# Side-chain swaps in a minibinder against an actinomycete thioesterase

A lysine stood out on the target, a thioesterase from Actinomycetes: in the starting model, three side chains from both helices of a 69-residue minibinder converged on it. All structures and binding effects described here were computed, and none was measured.

Target sequence: MTTPLLDTFGAVKRLDIHFDDLDPVGVVHNARYAILLERAISLFWHEHGMSFVDSRPSDPDMVAVVREFAITFLAPIRSTGPIDVHFWLDKLGTSSAVYGFRFLSVDHDTAYAEGRRVMVKIDPQTGQPSPWSEQANAIGSTLLR

Starting binder sequence: SEEKEYQKQLILSQLQQLEGDYEIMIALSEEDYKNGLITKEKLEQEKAEITEKYEKRRQRLLDQLEALQ

A model of the two together, with the target as the first chain:
Amino acid sequence: MTTPLLDTFGAVKRLDIHFDDLDPVGVVHNARYAILLERAISLFWHEHGMSFVDSRPSDPDMVAVVREFAITFLAPIRSTGPIDVHFWLDKLGTSSAVYGFRFLSVDHDTAYAEGRRVMVKIDPQTGQPSPWSEQANAIGSTLLR
Amino acid sequence: SEEKEYQKQLILSQLQQLEGDYEIMIALSEEDYKNGLITKEKLEQEKAEITEKYEKRRQRLLDQLEALQ
């Protein structure tokens, strides 16, 4: 043992790279990172009882849009198998959330990619920015760096 | 050396990313104010907090860059 917990922030989700994530030259296609990040973040929220599958028009936290996705590719992912997606919040605003993220090898020695994802909560009736619920703020606060 | 130049370019890229992060965080708080979701006082508090974090991170990166010469 051990992992130094004092240096740990955010959440880490382990995902598998599958054959269909690879392009013809055998590396993960750049467009797949957005999907992989979405899956990792969704797993976190699902574990806290906030799932897209149960979303209804009256659940305001499920209606949010991506305002910006920025990614820097540092090293290619050249094989199938497990990777870690590390993400956190750099800002939890009244109507917005700024995620930071990085894609890592499972030993965390290689950073494959890093960046940010900006979300804006939308009122489904008006299409305008609206506040996160108390539940979303409480859970999201655990991701703050 | 080649390694020093690589690390310098990595730090410069991180400084550029930090600028983008700063700009979007300020803009989001200003939009909350414009949309009537927060008060002017809350806006100024958020901007001060965002700016303080930005300046601390920026200085850390500049120190790393100076160490590489």

That lysine, target Lys91, formed a hydrogen bond with binder Ser29 and a salt bridge with binder Glu46. The binder's Ile24, Met25 and Leu28 lay against the target's strands, flanked by polar contacts. Each candidate was built on the incumbent, the best design so far, and compared with it. Swaps always refer to the binder.

## p.Glu3Arg

Summary for p.Glu3Arg: a neutral change in predicted binding. Neither side chain made a steady target contact from the start of the first helix, so the charge reversal apparently had nothing to act on. The starting design remained the incumbent.

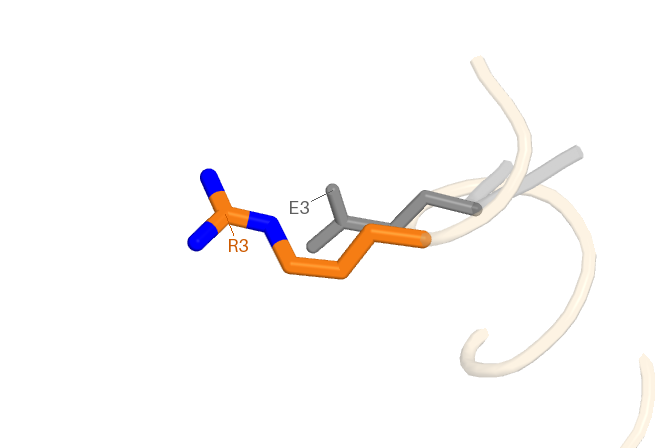
The p.Glu3Arg swap, with the old side chain gray and the new one orange; target residues, blue in these close-ups, were too distant to draw. The close-ups each come from a single predicted structure, whose polar contacts are dashed; some don't hold up in repeat predictions, and the text doesn't count them.

## p.Leu37Met

Per the model, p.Leu37Met probably left recognition of the target intact. Binder Leu37, in the loop between the helices, had rested on target Pro131. The flexible methionine also reached target Thr94, Ser95, Pro129 and Ser130, but binder Ile38 lost its contact with target Thr94, which may have offset the gain. The swap was not kept.

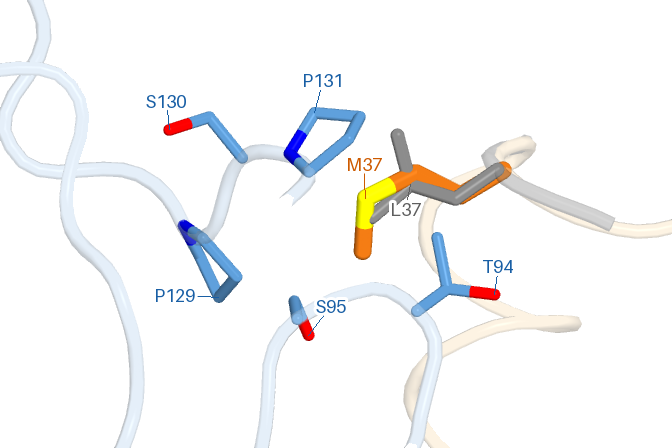
The p.Leu37Met swap beside target Thr94, Ser95 and Pro129 to Pro131.

## p.Ile24Leu and p.Glu46Phe

Under p.Ile24Leu and p.Glu46Phe, predicted affinity fell sharply. Binder position 24 moved its packing from target Val118 to Val98 and Arg116. Phenylalanine at 46 gave up the salt bridge to target Lys91 and only grazed target Thr94. Either change could have been responsible, and both were discarded.

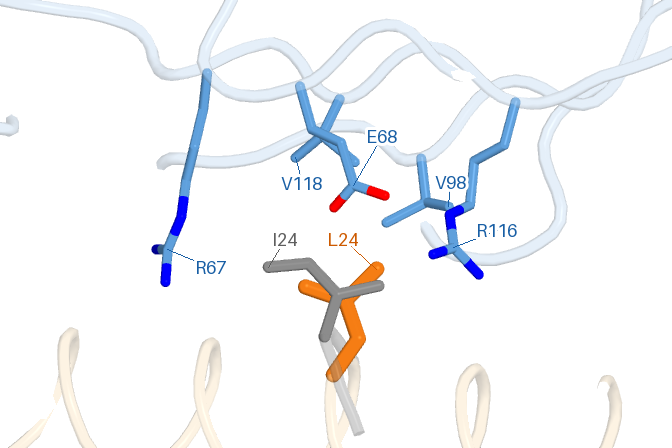
The p.Ile24Leu swap among target Arg67, Val98, Arg116 and Val118.

## p.Asp32Ser

With p.Asp32Ser applied, binding was presumably much reduced. Binder Asp32 had hydrogen-bonded to target Ser95 and the backbone of target Thr94. With the short, uncharged serine, the binder could not be placed reliably, suggesting that this loop contact anchored it. Aspartate stayed.

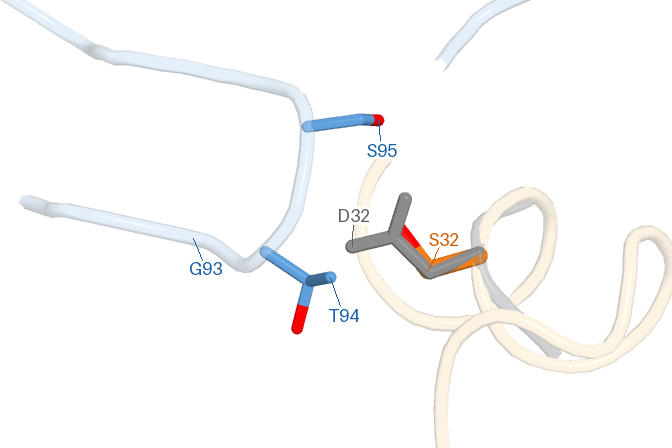
The p.Asp32Ser variant, laid onto the earlier pose, beside target Gly93, Thr94 and Ser95.

## p.Lys4Arg

Summary for p.Lys4Arg: no appreciable change in modelled binding. The swap preserved a positive charge in the first helix, and neither residue touched the target consistently. The incumbent stood.

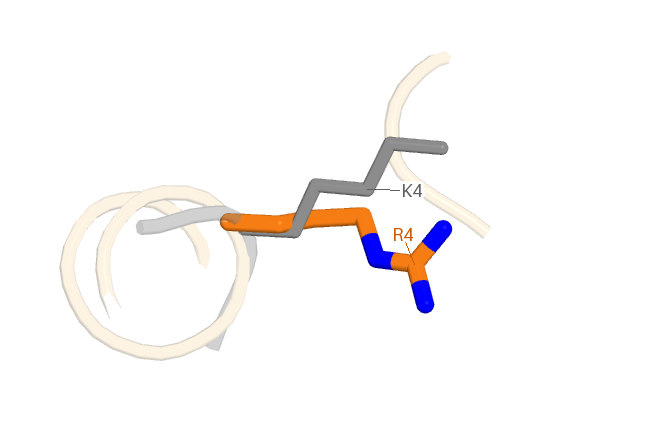
The p.Lys4Arg swap, with no target residue near enough to draw.

## p.Asp32Asn

Per the model, p.Asp32Asn probably impaired recognition severely. Asparagine is nearly the size of aspartate but replaces a charged oxygen with a hydrogen-bond donor. No trustworthy pose emerged, which suggested that target Thr94 and Ser95 needed a carboxylate partner rather than just a polar one. The candidate was dropped.

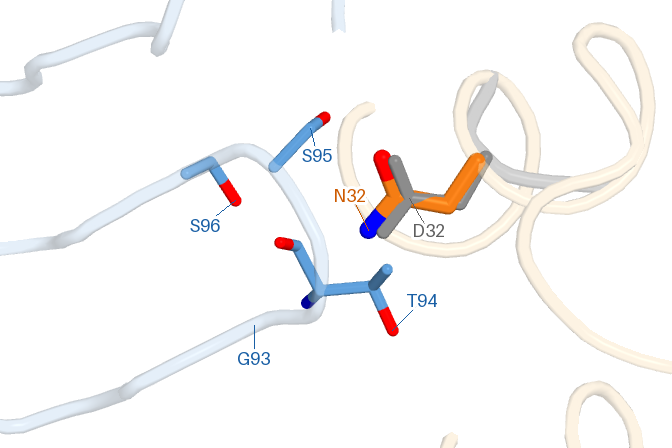
The p.Asp32Asn variant, superimposed on the earlier pose, near target Gly93 to Ser96.

## p.Gln17His, p.Leu37Phe and p.Arg57Leu

Under p.Gln17His, p.Leu37Phe and p.Arg57Leu, computed affinity went down. Histidine only brushed target Thr72, to which the glutamine had hydrogen-bonded. Phenylalanine spread over the same target loops as methionine had, and binder Ile38 again lost target Thr94. Leucine at 57, in the second helix, removed a salt bridge to target Asp90, along with a possible repulsion from target Arg145. The lost polar bonds may have outweighed the added packing, but the three effects were inseparable. None was retained.

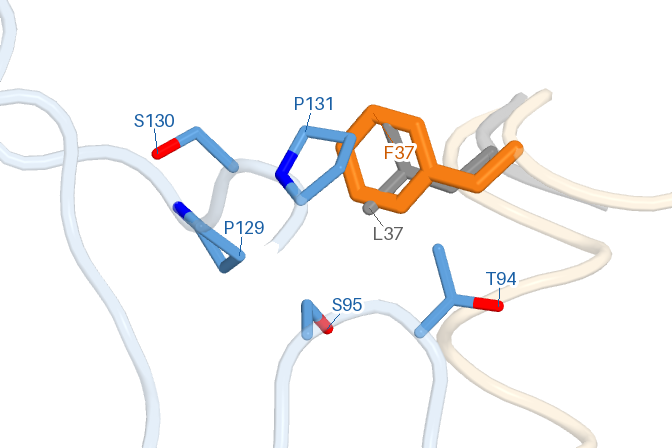
The p.Leu37Phe swap against target Thr94, Ser95 and Pro129 to Pro131.

## p.Met25Ile, p.Leu28Phe and p.Leu37Asn

With p.Met25Ile, p.Leu28Phe and p.Leu37Asn applied, binding was presumably far weaker. Binder Met25 had packed against target Asp90, Lys91 and Val98, and binder Leu28 against target Arg67, Ser96 and Val118. The candidate had no dependable pose. A branched residue and a bulky ring may have fitted these strands poorly, though the polar asparagine facing target Pro131 could also have contributed. The incumbent was unchanged.

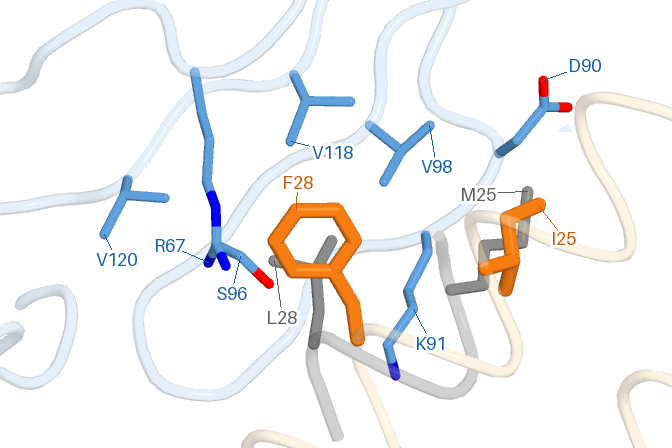
The p.Leu28Phe and p.Met25Ile swaps near target Arg67, Asp90, Lys91, Ser96, Val98 and Val118.

## p.Ala27Leu and p.Asp32Leu

Summary for p.Ala27Leu and p.Asp32Leu: a large predicted setback. Binder Ala27 had made only glancing contact with target Arg67, while a leucine side chain at 32 could not hydrogen-bond to the target loop. The model found no convincing placement. Earlier results pointed to the missing carboxylate, leaving the effect of Leu27 unknown. Both swaps were rejected.

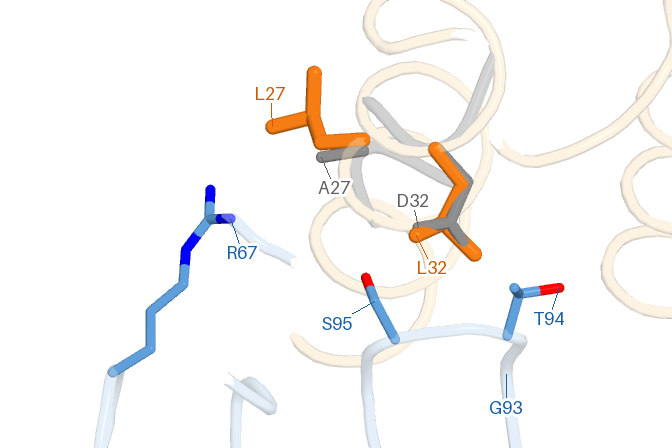
The p.Asp32Leu and p.Ala27Leu variant, laid onto the earlier pose, near target Arg67, Thr94 and Ser95.

## p.Asp32Tyr

Per the model, p.Asp32Tyr probably damaged recognition badly, and the pose again became uncertain. Tyrosine offered target Thr94 and Ser95 a hydroxyl on a large, neutral ring, apparently no substitute for an acid. The incumbent kept its aspartate.

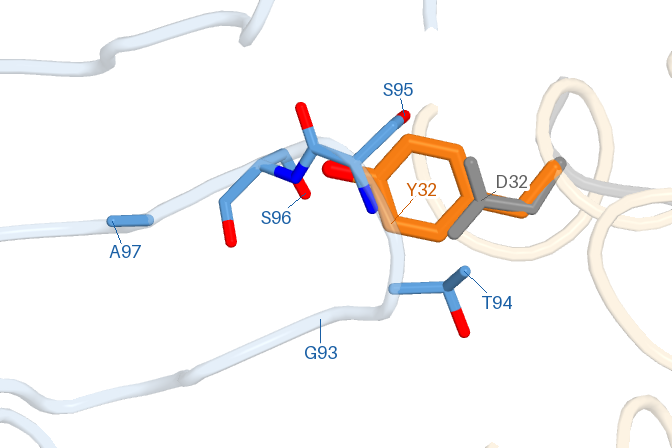
The p.Asp32Tyr variant, overlaid on the earlier pose, beside target Gly93 to Ala97.

## p.Asp21Tyr, p.Leu37Tyr and p.Ile38Ser

Under p.Asp21Tyr, p.Leu37Tyr and p.Ile38Ser, expected affinity declined. Binder Asp21 had formed a salt bridge with target Arg116 while sitting near the like-charged target Asp90; tyrosine packed on both. Binder Tyr37 added packing on target Thr94 and a hydrogen bond to the backbone of target Pro129. However, binder Ser38 lost touch with the target, and binder Asp32 lost its bond to target Ser95. Disturbance of that anchor was one possible cause. The candidate was set aside.

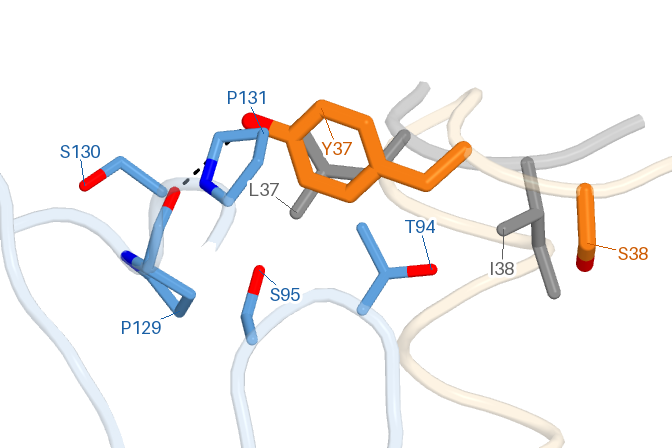
The p.Leu37Tyr and p.Ile38Ser swaps beside target Thr94, Ser95, Pro129 and Pro131.

## p.Leu37Ile and p.Ile50Leu

With p.Leu37Ile and p.Ile50Leu applied, binding was presumably reduced. Binder position 37 exchanged target Pro131 for Thr94 and Pro129, while position 50, in the second helix, went from skimming target Lys91 to packing on it. Leaving Pro131 may have mattered, but the contacts gave no clear explanation. Neither swap was kept.

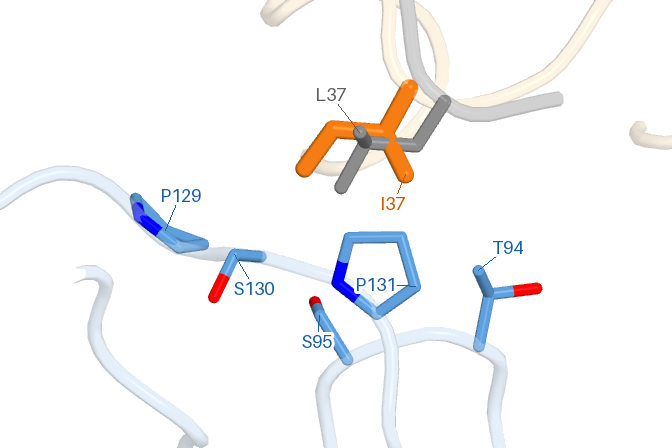
The p.Leu37Ile swap near target Thr94, Ser95, Pro129 and Pro131.

## p.Gln16Lys and p.Gln17His

Summary for p.Gln16Lys and p.Gln17His: a neutral change, as modelled. Binder position 16 had no steady partner before or after. Histidine preserved the hydrogen bond to target Thr72 and packed on target Glu114, which also gained a bond from binder Ser13. These additions were not enough to displace the starting design.

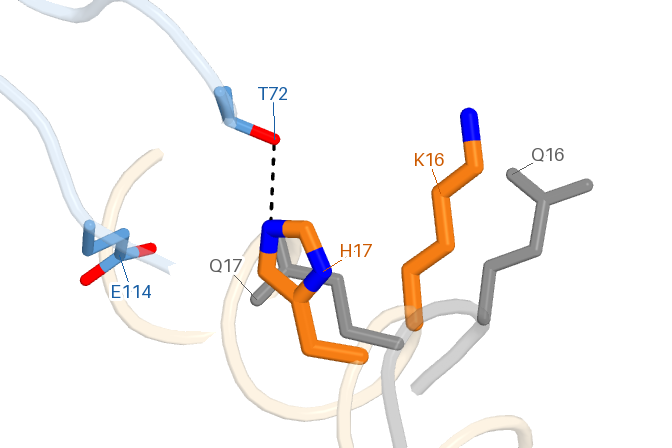
The p.Gln17His and p.Gln16Lys swaps, with target Thr72 and Glu114.

## p.Gln17His and p.Asp21Ala

Per the model, p.Gln17His with p.Asp21Ala probably enhanced recognition. The histidine ring now packed on target Ala70, Ile71, Glu114 and Gly115, hydrogen-bonding to target Thr72 and the Glu114 backbone. Binder Ser13 again bonded to target Glu114. Alanine surrendered the salt bridge to target Arg116 but removed the like-charge pairing with target Asp90. Because histidine had brought no gain alongside Asp21, the small, neutral residue may have let the ring settle closer, although alanine was never tested alone. This candidate became the incumbent.

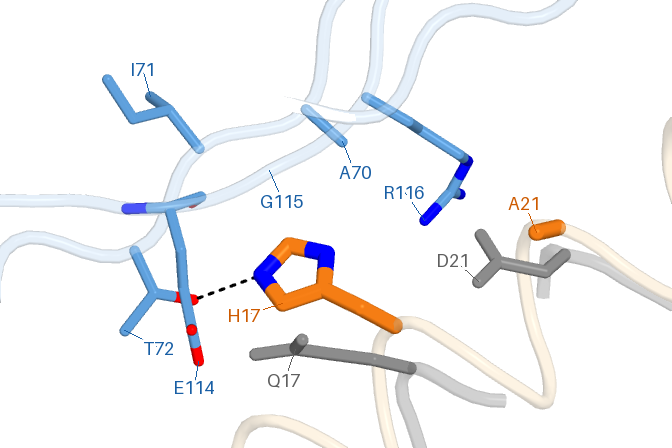
The p.Gln17His and p.Asp21Ala swaps among target Ala70, Thr72, Glu114 and Arg116.

## p.Glu3Arg, p.Gln9Arg and p.Ala27Glu

Under p.Glu3Arg, p.Gln9Arg and p.Ala27Glu, predicted affinity went up. Binder Glu27 formed a salt bridge with target Arg67, which already paired with binder Glu31 a helical turn away. Binder position 3 traded a faint contact with target Thr2 for one with target Asp109, and binder Arg9 just reached target Leu74. The new bridge was the most plausible contributor, especially as p.Glu3Arg alone had been neutral, but it was not isolated. All three swaps entered the incumbent.

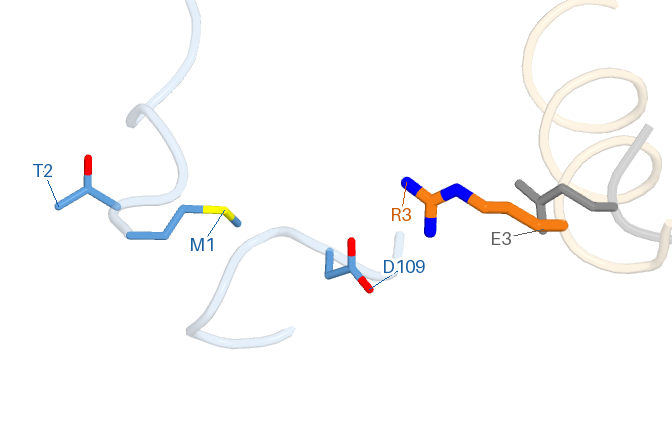
The p.Glu3Arg swap near target Met1, Thr2 and Asp109.

## p.Asp32Glu

With p.Asp32Glu applied, binding was presumably maintained. In this incumbent, the aspartate bonded only to target Ser95. The longer glutamate hydrogen-bonded to the target backbone from Thr94 to Ser96 and to both serine side chains. Its tolerance supported the inference that this loop needed a carboxylate. The extra bonds brought no clear gain, so aspartate remained.

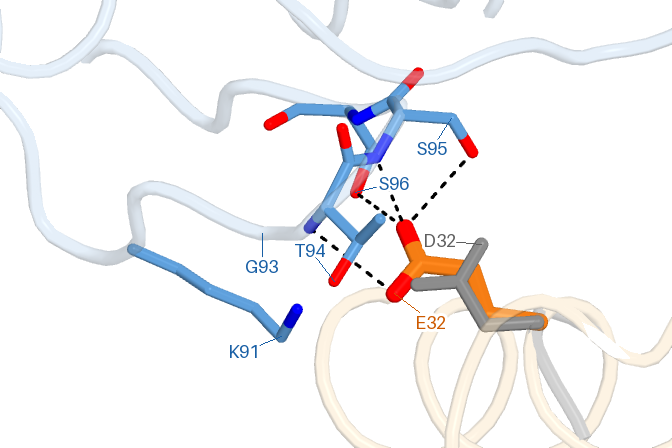
The p.Asp32Glu swap beside target Lys91 and Gly93 to Ser96.

## p.Arg3Gln, p.Leu18Ala and p.Met25Glu

Summary for p.Arg3Gln, p.Leu18Ala and p.Met25Glu: little change in computed binding. Binder position 3 lost its faint contact, and position 18 had none to lose. Glutamate at 25 still packed on target Lys91 and Val98 but brought negative charge near target Asp90. Binder Ser29 lost its bond to target Lys91, while binder Ser13 gained one to target Thr72. Gains and losses may have balanced, and the incumbent stood.

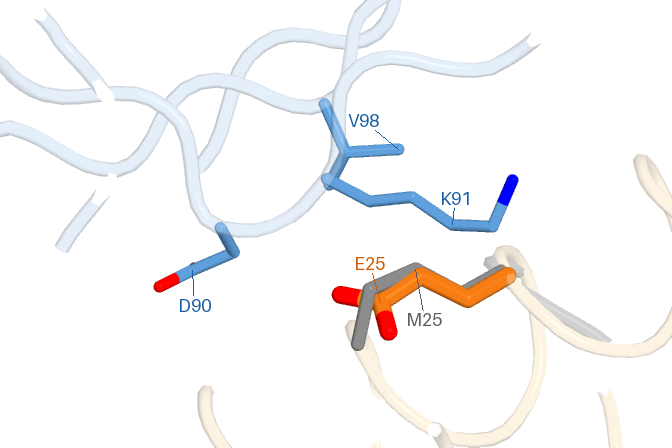
The p.Met25Glu swap among target Asp90, Lys91 and Val98.

## p.Ile50Val

Per the model, p.Ile50Val probably left recognition intact. Valine, one carbon smaller, packed on target Lys91 as isoleucine did in the incumbent, so that carbon seemed dispensable. The swap was not carried forward.

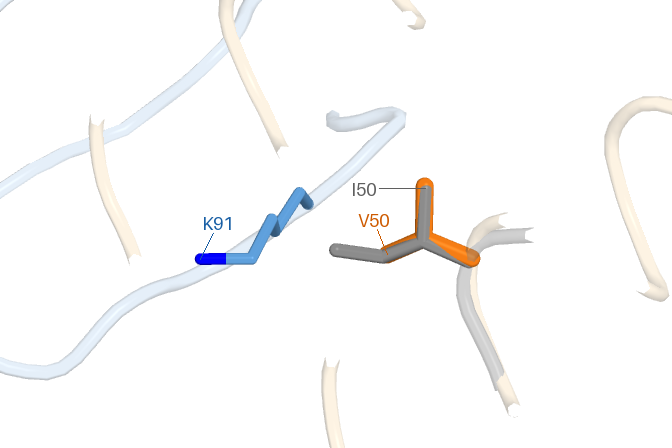
The p.Ile50Val swap next to target Lys91.

## p.Gln14Ser

Under p.Gln14Ser, modelled affinity rose. Binder Gln14 had bonded to target Glu114 only through its backbone. Serine kept that bond and added side-chain hydrogen bonds to target Arg102 and Glu114, as suits a hydroxyl that can both accept and donate. Binder Tyr6 now packed on target Leu74, and binder Ser13 on target Thr72 and Glu114, suggesting that the smaller residue let the helix lie closer. This candidate became the incumbent.

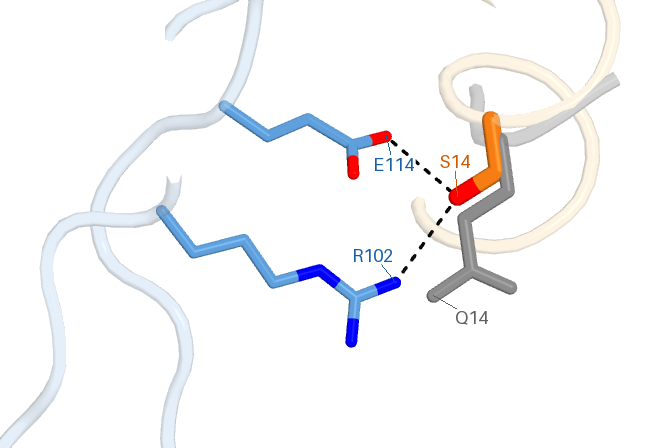
The p.Gln14Ser swap with target Arg102 and Glu114.

## The resulting design

The best design overall carried p.Glu3Arg, p.Gln9Arg, p.Gln14Ser, p.Gln17His, p.Asp21Ala and p.Ala27Glu, all in the first helix. It was predicted to bind far better than the starting design, with a confidently modelled interface.

Final binder sequence: SERKEYQKRLILSSLQHLEGAYEIMIELSEEDYKNGLITKEKLEQEKAEITEKYEKRRQRLLDQLEALQ

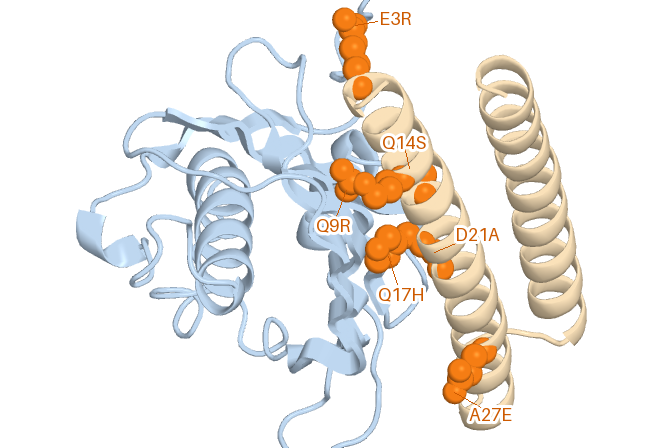
The final complex, with the target pale blue, the binder pale orange and the side chains that differ from the start as orange spheres.

## What the predictions favored

The clearest preference was for a carboxylate at binder position 32, facing the target loop at Thr94 and Ser95. Aspartate and glutamate both served, while every neutral replacement left the pose uncertain.

Near target Thr72, Arg102 and Glu114, the predictions favored serine at binder position 14 and histidine at 17, the latter paired with alanine at 21. Target Arg67 was suited by glutamates at binder positions 27 and 31. The preferred design also retained binder Ile24, Met25 and Leu28 for packing on the strands, binder Ser29 and Glu46 against target Lys91, and binder Arg57 against target Asp90.

The predictions argued against candidates that traded those salt bridges for hydrophobic residues or put isoleucine and phenylalanine at binder positions 25 and 28, though that evidence came from combined swaps. No candidate that replaced binder Leu37 improved, even when it touched more of the target. The modelled gains came with polar side chains that found specific partners along the first helix.